# Side-chain choices in a minibinder against a TerB family protein

The target is a TerB family tellurite resistance protein from Gammaproteobacteria: MLNQIKRFLESNLQPGSSEETPADREHRLALAATALMLQIAAIDHDEDEREIATIVEAAGTLTTFTADEREALLALARERVDDATSLYEFTGVINELCAHNERMDIVEQLWRVALADQHVDRYEEHLIRRIAELFHLSPSEFVQCRHKAKGQL

The starting design is an 82-residue minibinder: SPNAKLTEDEYELVLEFIDYLIDRVAERRAEENGEELSEEFKEELRREREELRAFARELRPRGPGGPEEAFKELEDRVEERF

Folding the sequences together gives this model.
Amino acid sequence: MLNQIKRFLESNLQPGSSEETPADREHRLALAATALMLQIAAIDHDEDEREIATIVEAAGTLTTFTADEREALLALARERVDDATSLYEFTGVINELCAHNERMDIVEQLWRVALADQHVDRYEEHLIRRIAELFHLSPSEFVQCRHKAKGQL
Amino acid sequence: SPNAKLTEDEYELVLEFIDYLIDRVAERRAEENGEELSEEFKEELRREREELRAFARELRPRGPGGPEEAFKELEDRVEERF
Repeated sequence: MLNQIKRFLESNLQPGSSEETPADREHRLALAATALMLQIAAIDHDEDEREIATIVEAAGTLTTFTADEREALLALARERVDDATSLYEFTGVINELCAHNERMDIVEQLWRVALADQHVDRYEEHLIRRIAELFHLSPSEFVQCRHKAKGQL
Repeated sequence: SPNAKLTEDEYELVLEFIDYLIDRVAERRAEENGEELSEEFKEELRREREELRAFARELRPRGPGGPEEAFKELEDRVEERF
């Protein structure tokens, strides 16, 4: 579990080169946000293959995942997830790998995935807010991320 | 002053922040009491939401230099009240 989470994030969150385009940056941050959304779904609901596919498909409207990226996301989603432990592990690794502005972008992308899925319930919103708190975002930064995601739909 | 005015998008953001602050107060009170909120307290929150929205409308033409300063003022008002 921990090693797989760490390998996924280390492989996908670090820029491949110093000449990363804005689109490449957005793609890697969207990949992290999708992985987080799958962890939220596992905590909030009894996760099944249909829900997993729906989340990955919704995120696919925002960026195009490679076949390898889709398989990695599905592999992470199929693992049974301890509720708080998995979320802390994901956010902990992201805090080590990403700057504050990148963590804000991840939360914005997290909202974009959630809204593209067309159903954000109050518990999902609560978990997204907890992620933002673990990323050390201020309340105003959290609301800004949500507002930005809504305006881009 | 034009530089003090909130854009329409910034104004909508401030309104969303007001809703966030009120929702957080409600959530915290419910957690502290371990039960649902009274109708009396829900009405108090509705009144406060409208008062904060009225304050935000006054900022619209003469805002404090962007949404960040409005967020700070709104947080302070809510914390003082609750």

The site is a helical surface made of target Arg129 and the stretch from Pro139 to Lys150. Its hydrophobic patch of Pro139, Phe142 and Val143 is bordered by polar and basic side chains. Below, residues numbered above 100 are the target's, and all others are the binder's.

Binder helix 1 lays Leu13, Phe17 and Tyr20 across the patch. Asp9 and Glu16 hydrogen-bond to His147, while Arg24 and Glu27 meet Arg129. From helix 3, Phe71 rests against Ser140. All structures and binding outcomes here are computed, not measured.

1. Predicted binding after Leu13 to Ser and Phe71 to Leu is far worse than that of the starting design. Leu13 lies against target Val143, Gln144 and His147, and Phe71 against Ser140, but the mutant cannot be placed reliably. A small, polar serine probably covers this surface poorly, though either edit may contribute.

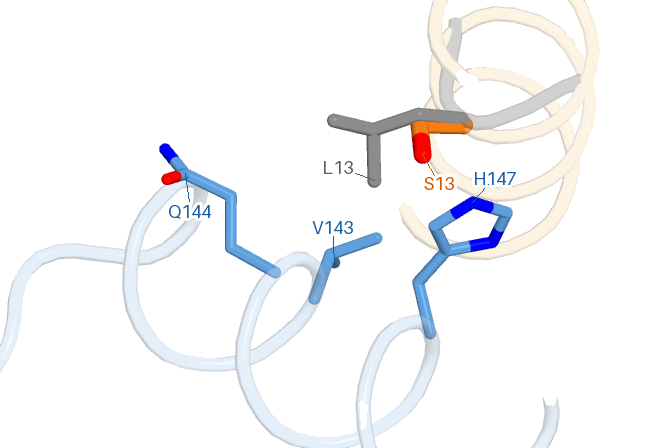
Leu13 to Ser, overlaid on the earlier pose, with the old side chain gray, the new one orange, and target Val143, Gln144 and His147 blue. Dashes in these pictures mark polar contacts in a single prediction; only those that persist from model to model count as bonds in the text.

2. Here's the takeaway for Leu13 to Phe and Glu68 to Asp: predicted binding deteriorates. Glu68, on helix 3, only grazes target Gln144, so suspicion falls on position 13, where a rigid ring may not fit leucine's space. The mutant has no dependable pose to confirm this.

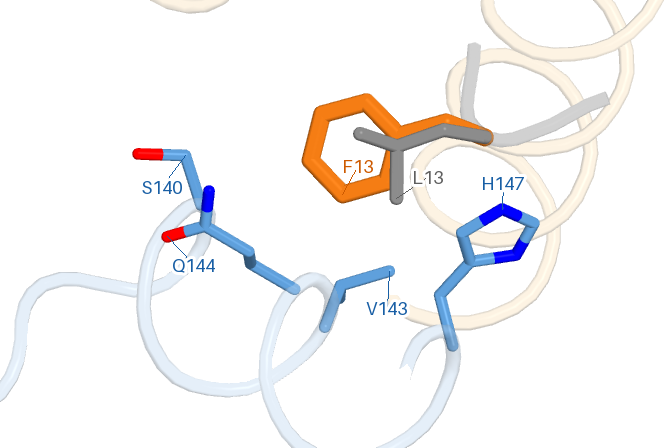
Leu13 to Phe, with target Ser140, Val143, Gln144 and His147.

3. Engineered into the starting design, Lys5 to Pro and Glu12 to Ser tighten predicted binding. Loop position 5 makes no lasting target contact in either form, and position 12 brushes His147 in both. Elsewhere, Glu16 gains a salt bridge to target Lys150, so the benefit may be indirect. Both edits are carried forward.

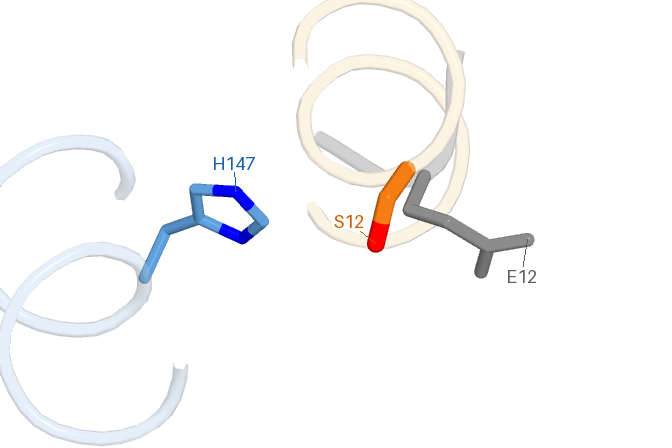
Glu12 to Ser, beside target His147.

4. The sequence containing Asp9 to Thr and Glu16 to Ile is predicted to bind far more loosely than the best design so far. Both acids hydrogen-bond to target His147, and Glu16 also pairs with Lys150. The mutant's placement is uncertain, but isoleucine can form neither bond, and threonine is short and uncharged.

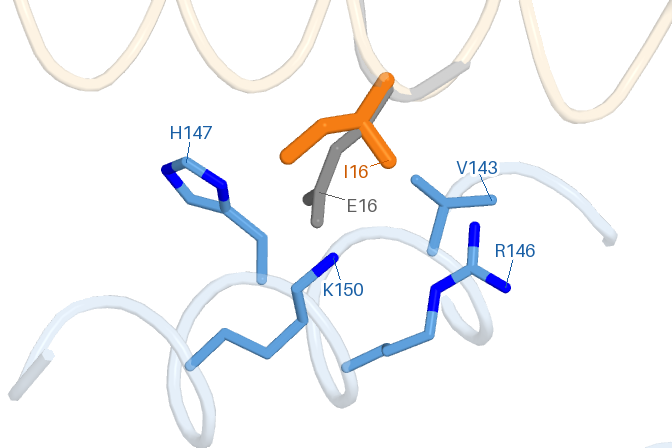
Glu16 to Ile, overlaid on the earlier pose, with target Val143, Arg146, His147 and Lys150.

5. Modelled binding after Asp9 to Asn and Asp23 to Glu is worse than that of the best design so far. Asn9 keeps a hydrogen bond to target His147 but no longer nestles against it. Position 23, previously without a stable contact, just reaches Arg146. That light touch apparently cannot offset a poorer fit at the histidine.

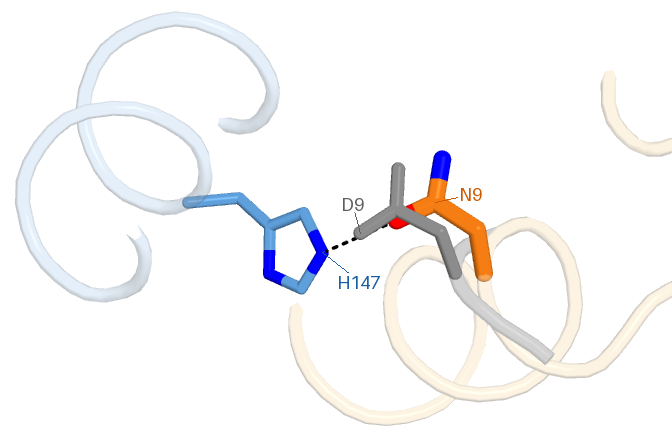
Asp9 to Asn, beside target His147.

6. For Leu13 to His and Glu16 to Phe, the takeaway is that predicted binding deteriorates sharply. No reliable complex emerges. A polar ring replaces the leucine on target Val143, and a nonpolar ring replaces the acid that binds His147 and Lys150, so the chemistry is plausibly mismatched at both positions.

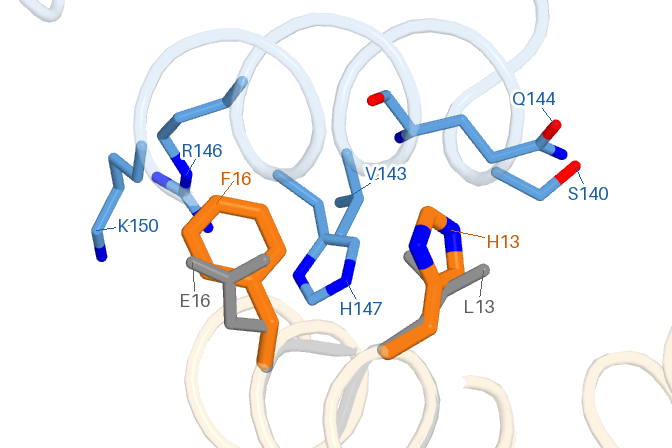
Leu13 to His and Glu16 to Phe, overlaid on the earlier pose, near target Val143, Gln144, His147 and Lys150.

7. Built into the best design so far, Glu35 to Gly and Glu79 to Lys tighten computed binding. Neither position, one in a loop and one on helix 3, holds a target contact before or after, so contacts do not explain the gain. Loop flexibility or reduced negative charge might matter. Both edits are kept.

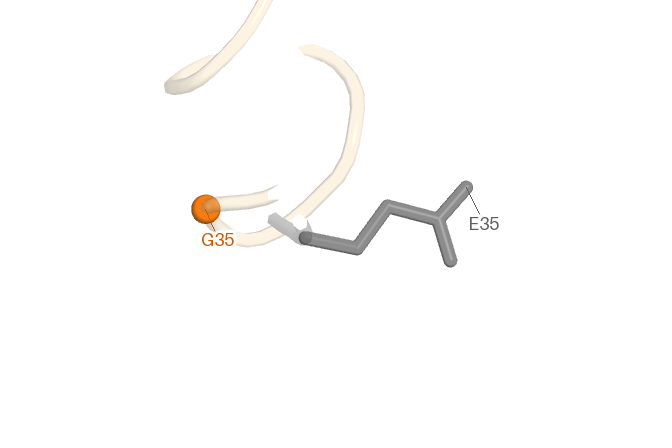
Glu35 to Gly, with no target residue near enough to draw.

8. The mutant containing Ser12 to His and Glu68 to Met is expected to bind much more loosely. Ser12 only skims target His147, Glu68 now has no steady partner, and the mutant's pose is unresolved. Lost contacts cannot account for this drop, though a bulky residue might crowd His147.

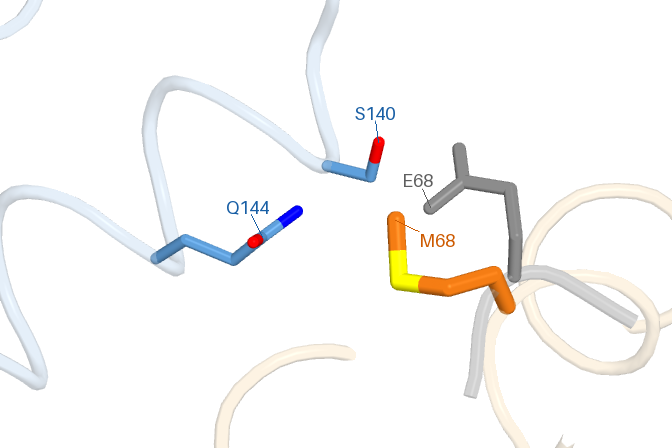
Glu68 to Met, with target Ser140 and Gln144.

9. After Arg24 to Tyr and Phe71 to Thr, predicted binding is far worse than that of the best design so far. Arg24 lies against target Arg129 despite their shared charge, as flat guanidinium groups can. Tyr24 loses that contact, Thr71 scarcely reaches Ser140, and binder Asp23 comes near the like-charged target Glu125. Lost packing and new repulsion may both count.

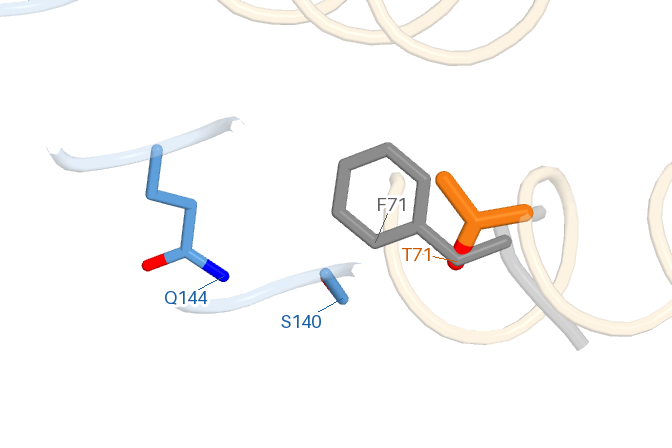
Phe71 to Thr, with target Ser140 and Gln144.

10. The takeaway for Ser12 to Asn and Glu16 to Asp: modelled binding deteriorates. Position 12 still grazes target His147. Asp16 retains the hydrogen bond to that histidine but loses the packing against it and the Lys150 salt bridge. Aspartate is one methylene shorter, which suggests that reach matters as well as charge.

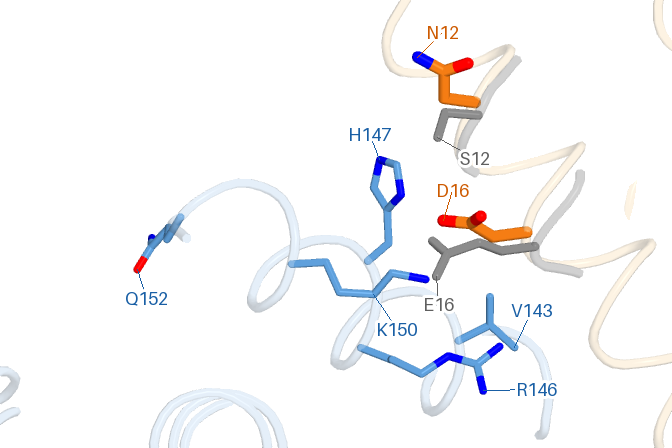
Ser12 to Asn and Glu16 to Asp, near target Arg146, His147, Lys150 and Gln152.

11. Introduced into the best design so far, Ser12 to Arg and Glu27 to Tyr greatly loosen predicted binding. The mutant finds no convincing position on the target. Tyrosine cannot replace Glu27's salt bridge to Arg129, and a long, positive arginine near His147 may add to the cost.

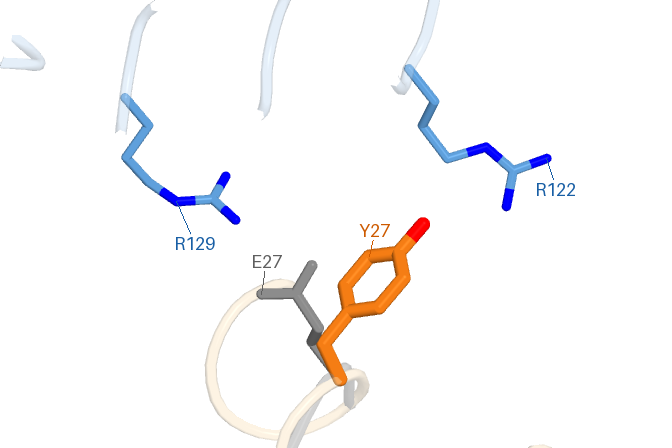
Glu27 to Tyr, overlaid on the earlier pose, with target Arg122 and Arg129.

12. The sequence containing Ser12 to Asn and Arg24 to Lys is computed to bind far more loosely. Asn12 lightly touches target His147 and Gln152. Lys24 leaves Arg129 for a salt bridge with Glu133, and binder Asp23 again approaches Glu125. Since Asn12 also appears in the milder loss of mutant 10, giving up arginine's packing probably matters, despite the new salt bridge.

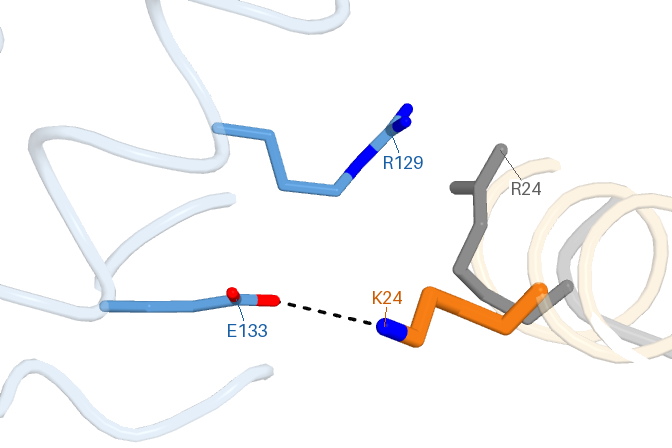
Arg24 to Lys, with target Arg129 and Glu133.

13. Expected binding after Glu16 to Lys and Glu68 to Asp is much worse than that of the best design so far. Glu68 has no stable contact to lose, whereas Glu16 engages target His147 and Lys150. Lysine would likely be repelled by this basic edge, although the new pose is too uncertain to tell.

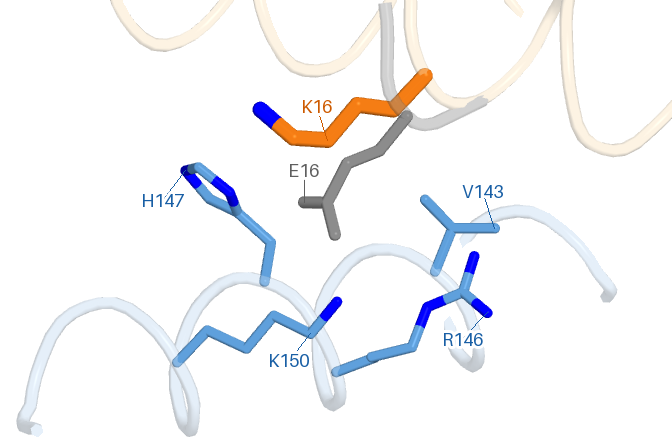
Glu16 to Lys, with target Val143, Arg146, His147 and Lys150.

14. Here's the takeaway for Glu27 to Gln and Phe71 to Thr: predicted binding declines. Neutral Gln27 reduces the salt bridge with target Arg129 to a glancing contact. Thr71 trades packing on Ser140 for a hydrogen bond, and Glu16 gains contact with Val143. The new interactions appear to be worth less than the old.

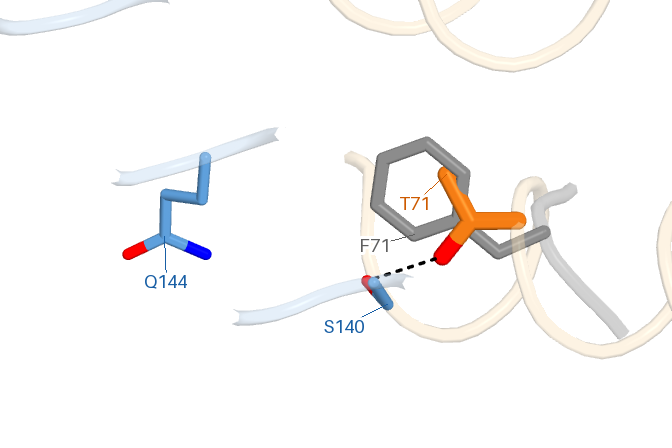
Phe71 to Thr, beside target Ser140 and Gln144.

15. Engineered into the best design so far, Phe71 to Met and Glu73 to Leu tighten modelled binding. Met71 keeps the contact with target Ser140 and extends it to Gln144, perhaps because a flexible chain follows the surface better than a ring. Glu16 also settles against Val143. Position 73, on helix 3, stays off the target, but an indirect contribution cannot be excluded. Both edits are carried forward.

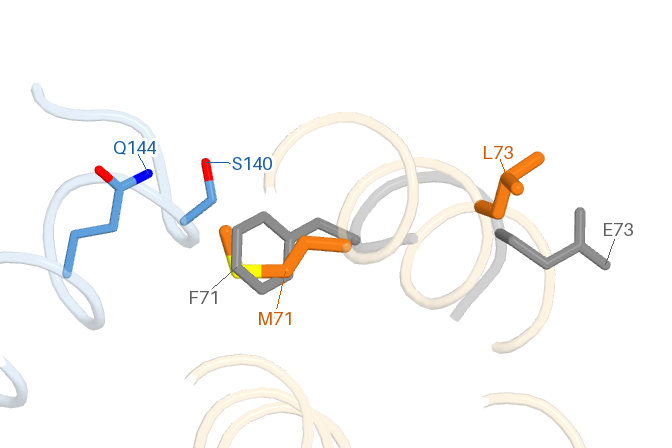
Phe71 to Met and Glu73 to Leu, with target Ser140 and Gln144.

16. The mutant containing Leu13 to Ala and Phe17 to Leu is predicted to bind much more loosely. Leu17 keeps the ring's partners, target Pro139, Ser140 and Val143, but Ala13 loses Val143 and Gln144 and retains only His147. Elsewhere, Asp9 loses a hydrogen bond to His147, Tyr20 leaves Val143, and Arg24 swaps Arg129 for Glu133, while Leu21 and Glu75 meet Pro139. The smaller side chains seem to let the whole interface shift.

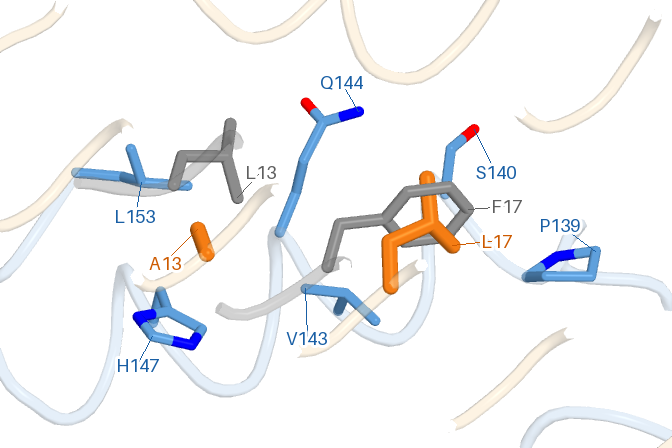
Leu13 to Ala and Phe17 to Leu, near target Pro139, Ser140, Val143, Gln144 and His147.

17. Computed binding after Glu16 to Lys and Glu75 to Phe is far worse than that of the best design so far. Glu75, on helix 3, merely brushes target Pro139, while Glu16 now forms salt bridges with both Arg146 and Lys150. No trustworthy pose results, and charge reversal is the likelier cause, as in mutant 13.

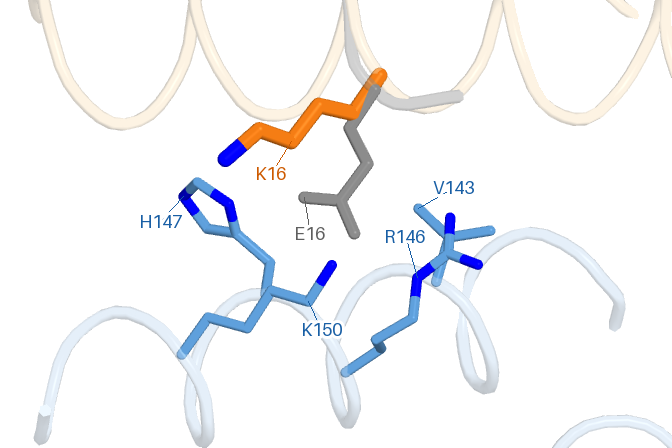
Glu16 to Lys, beside target Val143, Arg146, His147 and Lys150.

The best design overall is mutant 15: SPNAPLTEDEYSLVLEFIDYLIDRVAERRAEENGGELSEEFKEELRREREELRAFARELRPRGPGGPEEAMKLLEDRVKERF

It carries Lys5 to Pro, Glu12 to Ser, Glu35 to Gly, Phe71 to Met, Glu73 to Leu and Glu79 to Lys. Its interface is modelled with confidence, and its predicted binding is far better than that of the start.

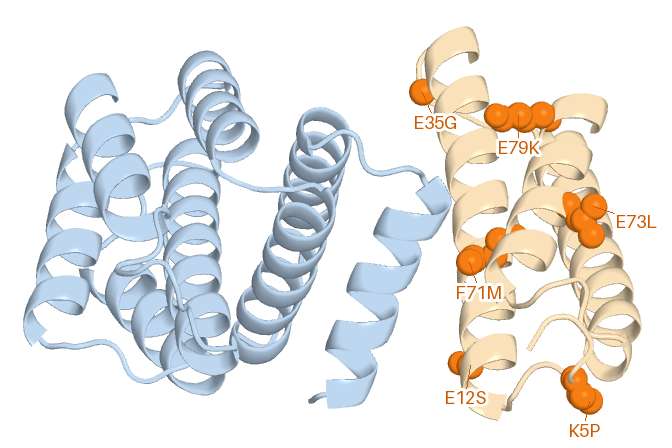
The final complex, with the target pale blue, the binder pale orange, and side chains that differ from the start as orange spheres.

Against this target, the predictions favor a helix with a hydrophobic middle and acids on either side. Leu13, Phe17 and Tyr20 cover the patch around target Val143, although Tyr20 is never varied. Asp9 and Glu16 hold His147, and Glu16 has the length to reach Arg146 and Lys150. At the other end, Glu27 pairs with Arg129 while Arg24 lies against it. The favored design also has a small serine at 12 and a flexible, nonpolar methionine at 71, over Ser140 and Gln144.

Because the edits come in pairs, these individual preferences are inferences. The predictions argue against shrinking Leu13 or giving it a ring, removing the charge at 9, 16 or 27, shortening Glu16 or making it positive, replacing Arg24, and placing bulk at 12 or threonine at 71.